Fitting a helical minibinder to an MreB-like domain

This site asked a binder to cover a patch of aliphatic and aromatic side chains while also satisfying the aspartates, arginines and exposed backbone beside it. Burying the hydrophobic surface is favorable, but a polar group that loses its water generally needs a new partner. The target was an actin homologue MreB-like C-terminal domain-containing protein from a bioreactor metagenome, and the binder was a four-helix design of 78 residues.

Target sequence: MFAQGHAALCRYYNRLKEYRSITLVDIGGYTVDILTVHDFRLDRSSCASLRMGTITLYSRIQDTLRKSDILLSDELVTDAIQGKIQHSCKDLIQTVVVQTTEDYCKELLNALRERGLDLRLPTVFAGGGAELLESRLRSGDINTVAILNRFANADGYRVLLG

Starting binder sequence: GESEAEREAKLKNLEKLITAVEKTGKDEAKKELLKALYRLVFPDLSPAEVERRAEEAAGDLSAREVVILGQVYYLLAQ

Backbone model:
């Protein structure tokens, strides 16, 4: 029989132990870096680095729009991805951005699966790419525990429980 | 059991340790954060075992990775 305080502490800590193994997927500018930890210890066989960071997404958007004589800076591409662009061709830009981003995210997730990651296990996405892709990373068969932006503010985290 | 004030104090301490790793990137800051994480998740570990495990984990993980783990468990503990 637990002492009263012990029962409350055990319930709290048992919840934390539900996430003893966590895969980290860090979506950066040049690379996507992957690793798995168990009880904060690195599984070295899980480490990988994919050369398909967000610069790939930006370049694909920019290359596609250039065919229609539209030249966007990286900052304007970010605005377009966020649905905030002010441009006379915004309908075309949004169509290109939505499709290109969907294709990029599918390619990324497939690359992760081909390396043997089971995205139904607890996964944390970090980096600027995680913020850009957030809605897509929260859907489907992905067990996304948290999406952490690269800005150190208190509102950058989300926990997907149960 | 644990009061809300005690829980808030633990979370505030965890936040300070995360910030210290973010600002310095030093191995000592990583180790202190990992010790707090081991105590949080495995309360039955002896202080010596916490020290040993945190030192080994700090050798494996970069400052960025330790920060990410700290942030995840900070959120889960809320």
């Amino acid at each position: 029989m637990f002492a009263q305080g012990h029962a409350a502490l055990c319930r709290y800590y048992n919840r934390l132990k539900e996430y003893r193994s966590i895969t980290l997927v860090d979506i950066g500018g040049y690379t996507v870096d992957i690793l798995t930890v168990h009880d904060f210890r690195l599984d070295r066989s899980s480490c990988a680095s994919l050369r398909m960071g967000t610069i790939t997404l930006y370049s694909r958007i920019q290359d596609t729009l250039r065919k229609s004589d539209i030249l966007l800076s990286d900052e304007l591409v970010t605005d377009a991805i966020q649905g905030k662009i002010q441009h006379s061709c915004k309908d075309l830009i949004q169509t290109v951005v939505v499709q290109t981003t969907e294709d990029y995210c599918k390619e990324l997730l497939n690359a992760l699966r081909e390396r043997g990651l089971d995205l139904r296990l607890p996964t944390v996405f970090a980096g600027g790419g995680a913020e850009l892709l957030e809605s897509r990373l929260r859907s489907g068969d992905i067990n996304t525990v948290a999406i952490l932006n690269r800005f150190a503010n208190a509102d950058g985290y989300r926990v997907l429980l149960g | 059991g644990e009061s809300e004030a005690e829980r808030e104090a633990k979370l505030k301490n965890l936040e300070k340790l995360i910030t210290a790793v973010e600002k310095t990137g030093k191995d000592e800051a990583k180790k202190e954060l990992l010790k707090a994480l081991y105590r949080l998740v495995f309360p039955d570990l002896s202080p010596a075992e916490v020290e040993r495990r945190a030192e080994e984990a700090a050798g494996d993980l970069s400052a960025r990775e330790v920060v990410i783990l700290g942030q995840v468990y900070y959120l889960l503990a809320q």

The structures and binding outcomes here were all predictions, with no experimental measurements behind them.

At the start, the binder's fourth helix lay against target strand residues including Leu24, Val37 and Val124. Its second helix gathered around target Phe40, and its third offered acidic side chains to target Arg41 and Arg44. Each variant was made from the parent sequence, meaning the best design up to that point, and every replacement was in the binder.

1. Tyrosine in place of Phe42 was predicted to make binding weaker. In the loop after the second helix, the phenylalanine had rested against target Lys17 and Asp39. The tyrosine hydrogen-bonded to Asp39 and lay against target Arg20, but the binder shifted and gave up contacts with target Phe40, Leu42 and Ala126, which may have outweighed the new bond.

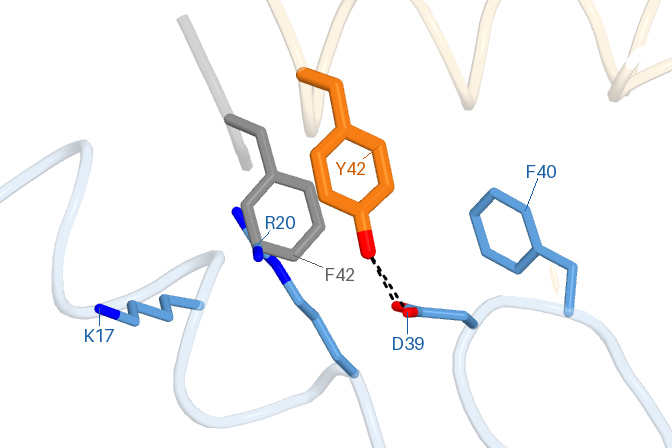
Tyrosine in place of Phe42 near target Lys17, Arg20 and Asp39, with the old side chain gray, the new one orange and target residues blue. Dashes in these pictures mark polar contacts in a single prediction; the discussion ignores those that don't recur across predictions.

2. The variant with threonine in place of Ser3, tyrosine in place of Phe42 and threonine in place of Val72 bound more strongly in the model and became the parent sequence. This time the tyrosine bonded to target Asp39 while staying against it and Lys17. Binder Thr72, shaped much like valine, still met target Val124, and binder Gln71 and Leu76 picked up target Leu148 and Val145. Position 3 made no lasting contact. Since the tyrosine alone had fared worse, its effect seemed to depend on the accompanying replacements.

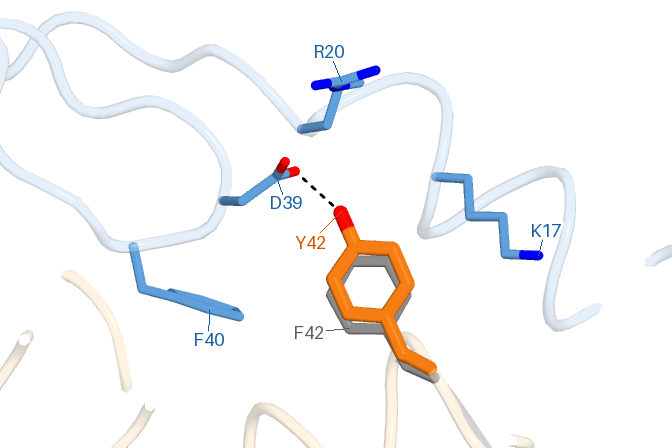
Tyrosine in place of Phe42, with target Lys17, Arg20, Asp39 and Phe40.

3. Tyrosine in place of Leu75 gave a large loss in predicted affinity. This fourth-helix leucine had only grazed target Leu148, whereas the tyrosine settled against target Leu161. The contacts did not explain so large a penalty.

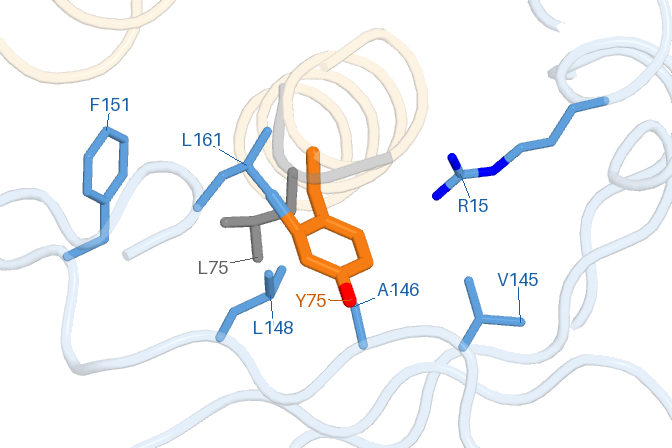
Tyrosine in place of Leu75, with target Leu148, Phe151 and Leu161.

4. With tryptophan in place of Arg64, the prediction was for weaker binding. From the fourth helix, the arginine had formed a salt bridge with target Asp26. The neutral indole merely brushed Asp26 and target Phe151, apparently offering too little packing to repay the lost charge pair.

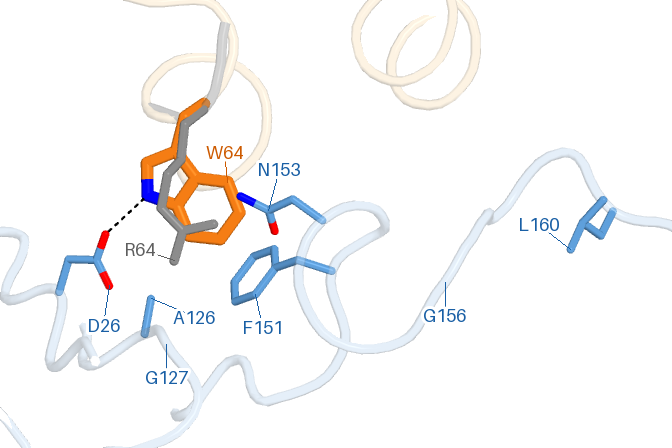
Tryptophan in place of Arg64, with target Asp26 and Phe151.

5. The variant with isoleucine in place of Thr72 was computed to bind more weakly. Both side chains reached target Val124, but binder Tyr38 and Tyr42 stopped packing against target Asp39, and binder Ile68 left target Ala126. Despite new contacts with target Leu42 and Leu161, the larger residue may have disturbed the seating of the fourth helix.

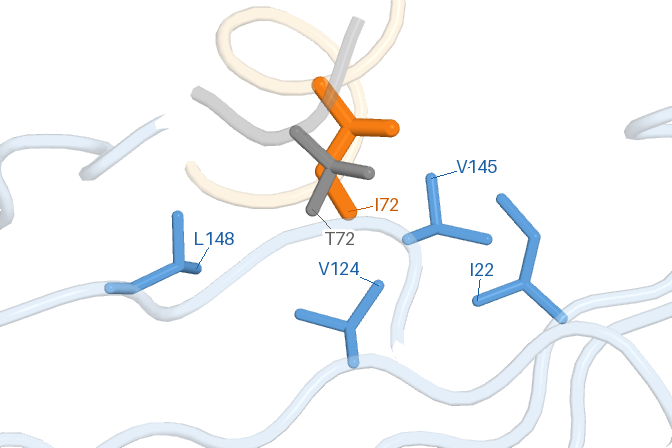
Isoleucine in place of Thr72, with target Ile22, Val124 and Val145.

6. Asparagine in place of both Tyr42 and Arg64 brought a large drop in modelled affinity. Binder Asn42 had no stable partner and Asn64 only skimmed target Arg150 and Tyr157, so the bonds to target Asp39 and Asp26 were gone. The binder also moved, breaking the salt bridge from its Asp60 to target Arg41. The short amides probably lacked the reach of the residues they replaced, though their separate costs were unknown.

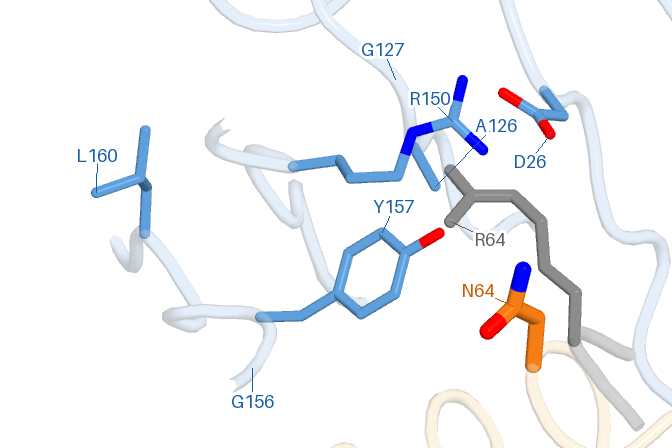
Asparagine in place of Arg64, with target Asp26, Arg150 and Tyr157.

7. Alanine in place of Leu76 was predicted to leave binding about the same, and the leucine was kept. Near the end of the fourth helix, alanine still touched target Tyr19 but lost target Val145 and a backbone hydrogen bond to target Arg15. New contacts from binder Glu65 to target Leu24 and binder Thr72 to target Tyr19 may have compensated.

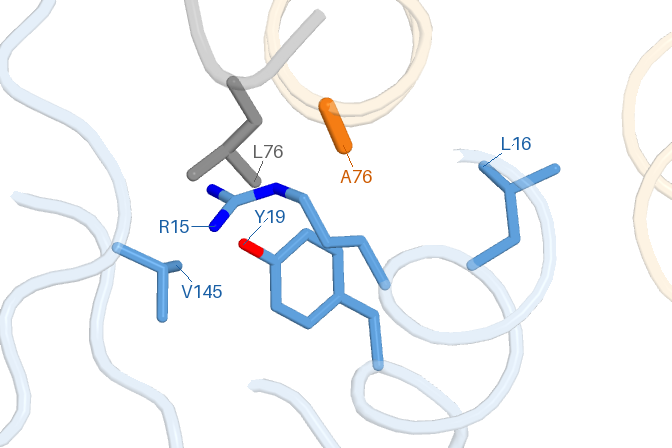
Alanine in place of Leu76, with target Arg15, Tyr19 and Val145.

8. The variant with valine in place of Gln78 bound more weakly in the calculation. The terminal glutamine had made only glancing contact with target Arg15, and valine found no steady partner. So small a change in contacts left the result unexplained.

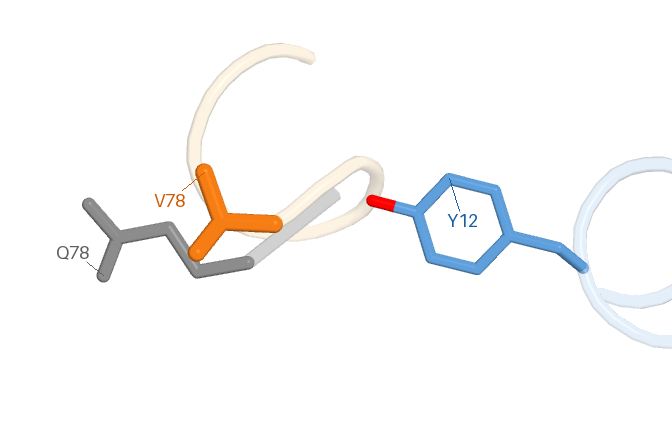
Valine in place of Gln78, with target Tyr12.

9. Phenylalanine in place of Leu40 registered a loss in predicted affinity. Either side chain reached from the second helix to target Leu16, but binder Tyr73 lost its packing against target Tyr19. The bulkier ring may have disturbed that neighboring fit.

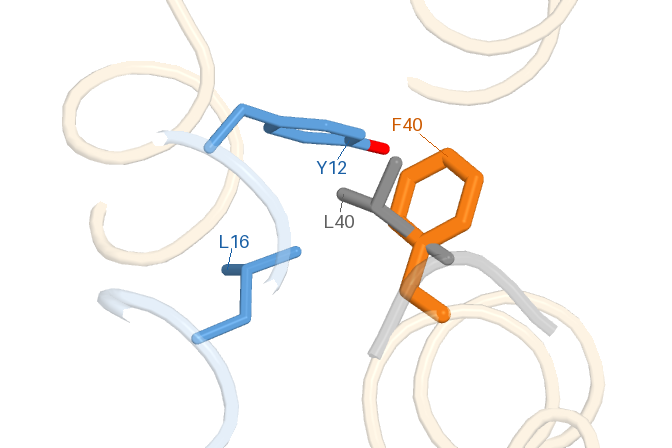
Phenylalanine in place of Leu40, with target Tyr12 and Leu16.

10. Serine in place of Gly1, methionine in place of Leu61 and histidine in place of Glu65 were together predicted to weaken binding. Position 1 stayed free of the target, loop position 61 remained in marginal contact, and position 65 still lay on target Leu35. Binder Tyr42 even gained target Phe40, so the contacts pointed to no clear cause.

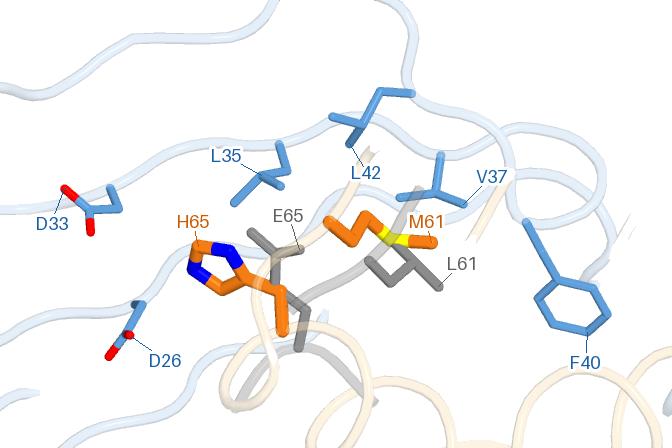
Histidine in place of Glu65 and methionine in place of Leu61, with target Leu35, Val37, Phe40 and Leu42.

11. The variant with arginine in place of Glu56 was modelled as binding more weakly. The third-helix glutamate had paired with target Arg41, and the replacement set a positive charge beside it instead. Repulsion was the likely cost, and a new contact between binder Leu69 and target Phe40 did not offset it.

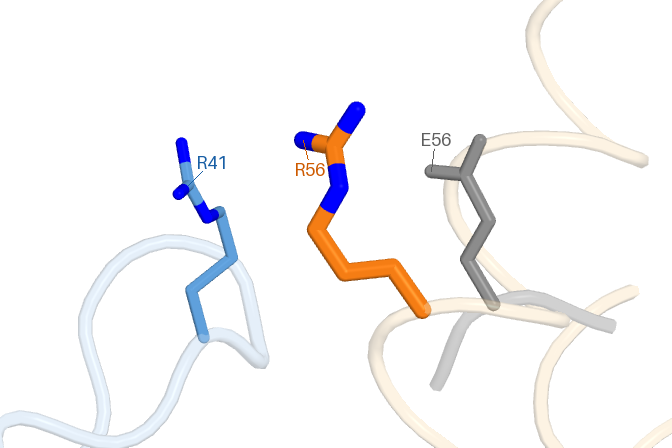
Arginine in place of Glu56, with target Arg41.

12. Arginine in place of Tyr73 produced a large loss in computed affinity. The fourth-helix tyrosine had nestled among target Tyr19, Ile22 and Phe40 and hydrogen-bonded to the Tyr19 backbone. The variant could not be placed reliably on the target, plausibly because a charged side chain suited this hydrophobic setting poorly.

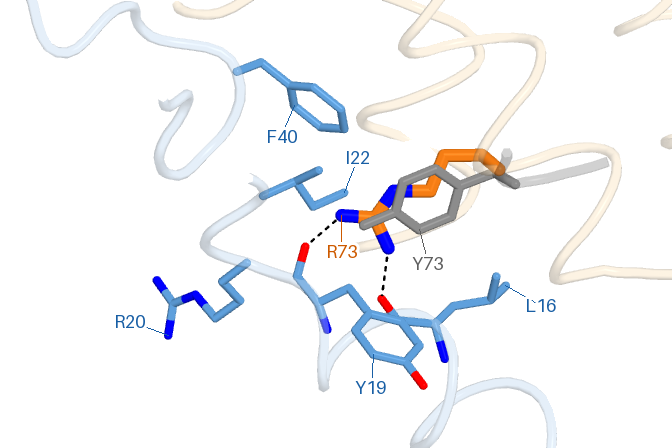
Arginine in place of Tyr73, with target Tyr19, Ile22 and Phe40.

13. Glutamate in place of Asp60 was predicted to make binding stronger and was carried forward. From the third helix, aspartate had formed salt bridges with target Arg41 and Arg44. Glutamate gave up Arg44 but kept the Arg41 bridge, lay against both Arg41 and target Leu42, and hydrogen-bonded to the Leu42 backbone. Its extra methylene probably supplied the reach, while binder Glu56 and Leu61 added packing on the same target loop.

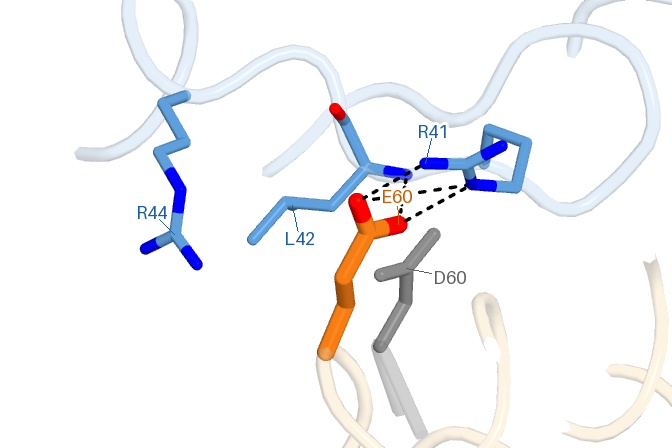
Glutamate in place of Asp60, with target Arg41, Leu42 and Arg44.

14. The variant with phenylalanine in place of Tyr38 bound far more weakly in the model. This second-helix ring still met target Phe40, but without its hydroxyl it lost both the hydrogen bond to the backbone of target Asp39 and the packing against that residue. Binder Leu75 also left target Val159. The hydroxyl appeared to anchor the helix to the target loop.

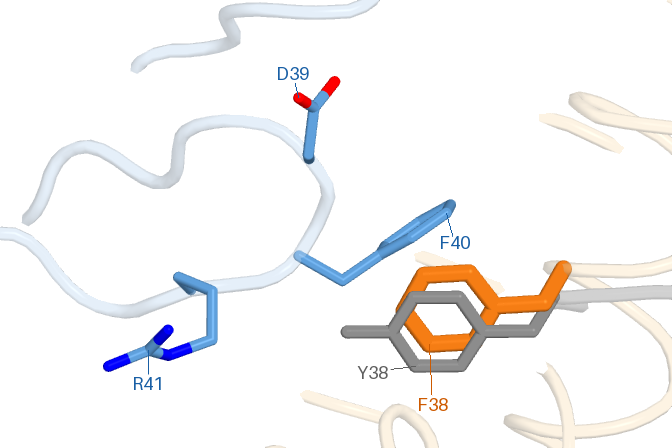
Phenylalanine in place of Tyr38, with target Asp39, Phe40 and Arg41.

15. Proline in place of Glu56 yielded a gain in predicted affinity and entered the parent sequence. Proline stayed against target Arg41 without the salt bridge, and binder Leu75 lost target Val159. These contacts did not explain the gain, particularly as proline often strains a helix. The result did suggest that arginine here had suffered more from repulsion than from the missing bridge.

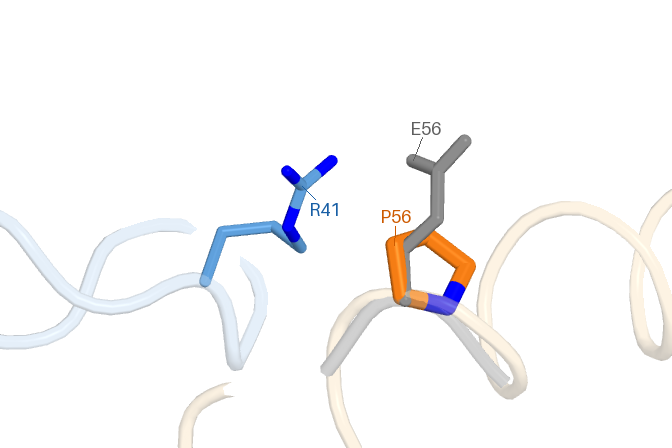
Proline in place of Glu56, with target Arg41.

16. With aspartate in place of Glu15 and phenylalanine in place of Leu40, binding was expected to be weaker. Position 15, in the first helix, had no lasting contact either way. The new ring reached target Tyr12 as well as Leu16, but binder Ile68 lost target Leu148, and binder Tyr73 again lost its packing on target Tyr19. That echo of the single replacement made phenylalanine the likelier cause.

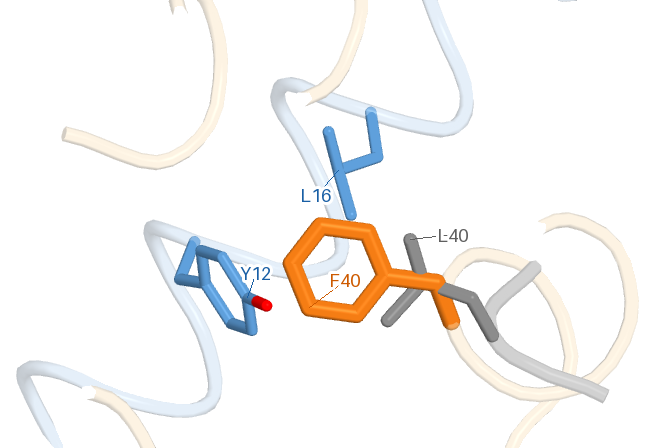
Phenylalanine in place of Leu40, with target Tyr12 and Leu16.

17. The variant with tyrosine in place of Arg7 and phenylalanine in place of Tyr73 was computed to bind more strongly and became the parent sequence. In the first helix, arginine had touched only target Tyr12, whereas tyrosine spread across target Leu9, Tyr12 and Tyr13, and binder Glu2 and Glu4 joined the interface. Binder Phe73 retained target Tyr19 and Phe40 but lost Leu16, Ile22 and the backbone hydrogen bond. Broader packing by the first helix may have paid for those losses, although neither replacement was tested alone.

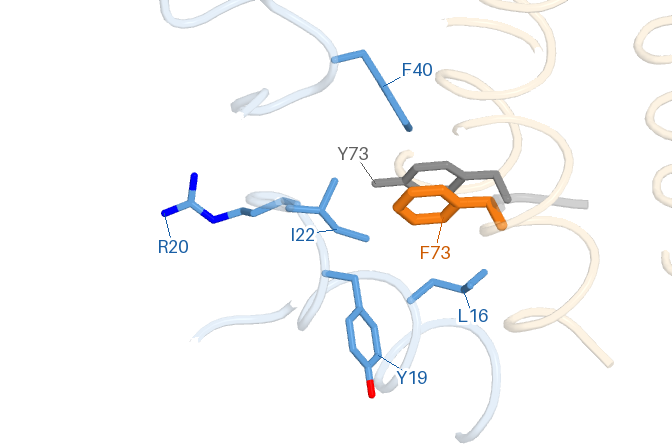
Phenylalanine in place of Tyr73, with target Leu16, Tyr19, Ile22 and Phe40.

18. Methionine in place of Tyr7, isoleucine in place of Glu65 and tyrosine in place of Leu69 gave a steep fall in predicted affinity. In the fourth helix, Ile65 added target Asp33, and Tyr69 added target Phe40 and Leu42, with a hydrogen bond to the Phe40 backbone. However, the binder shifted, its Met7 held only target Tyr12, its Glu2 and Lys10 left target Tyr13, and its Arg53 approached the like-charged target Arg41. The local gains seemed to come at the expense of the wider fit.

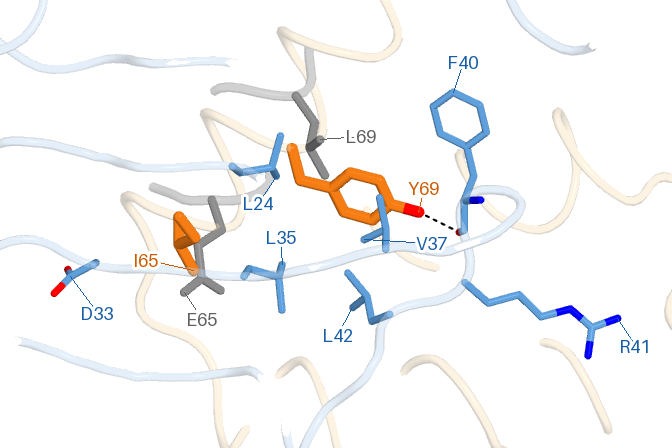
Tyrosine in place of Leu69 and isoleucine in place of Glu65, with target Leu24, Leu35, Val37 and Phe40.

19. Arginine in place of Tyr7, leucine in place of Glu65 and alanine in place of Leu69 were predicted to make binding far weaker. No dependable bound arrangement emerged. Alanine may have been too small to cover target Leu24 and Val37, and the aromatic packing at position 7 was removed too, but the effects could not be separated.

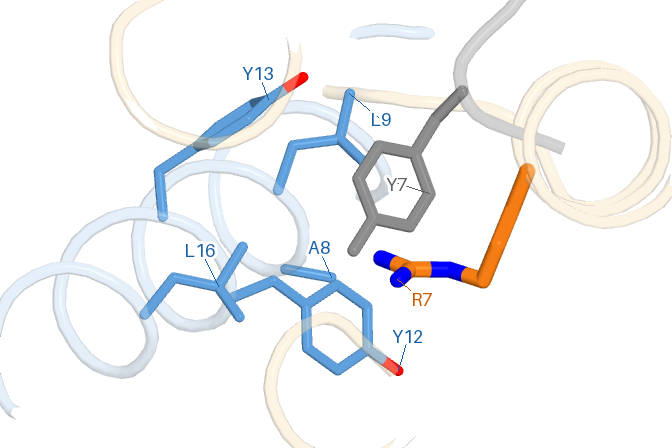
Arginine in place of Tyr7, superimposed on the parent's pose, with target Leu9, Tyr12 and Tyr13.

The best design overall was variant 17, predicted to bind far better than the start and with a confidently modelled interface. It carried the replacements Thr3, Tyr7, Tyr42, Pro56, Glu60, Thr72 and Phe73.

Final binder sequence: GETEAEYEAKLKNLEKLITAVEKTGKDEAKKELLKALYRLVYPDLSPAEVERRAEPAAGELSAREVVILGQTFYLLAQ

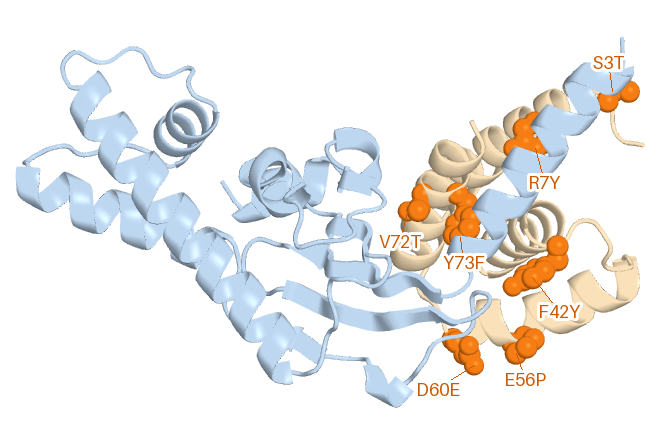
The whole final complex, with the target pale blue, the binder pale orange and side chains that differ from the start as orange spheres.

The predictions favored a closely fitted hydrophobic center, with binder Ile68 and Leu69 on the target strands, a compact residue at 72 against target Val124, and an aromatic ring at 73 against target Tyr19 and Phe40. Leucine suited binder position 40, and tyrosine at 7, favored as part of a pair, extended the packing across target Leu9, Tyr12 and Tyr13.

Around that center they favored polar groups with enough reach: binder Arg64 to target Asp26, binder Glu60 to target Arg41 and the Leu42 backbone, and the hydroxyl of binder Tyr38 to the backbone of target Asp39. Binder Tyr42 was favored only alongside other replacements, and position 56 did better with proline than with a salt bridge. The changes to avoid, on these predictions, were positive charge at binder positions 56 or 73, extra bulk at 40, 72 or 75, and removal of the Tyr38 hydroxyl or the Arg64 charge.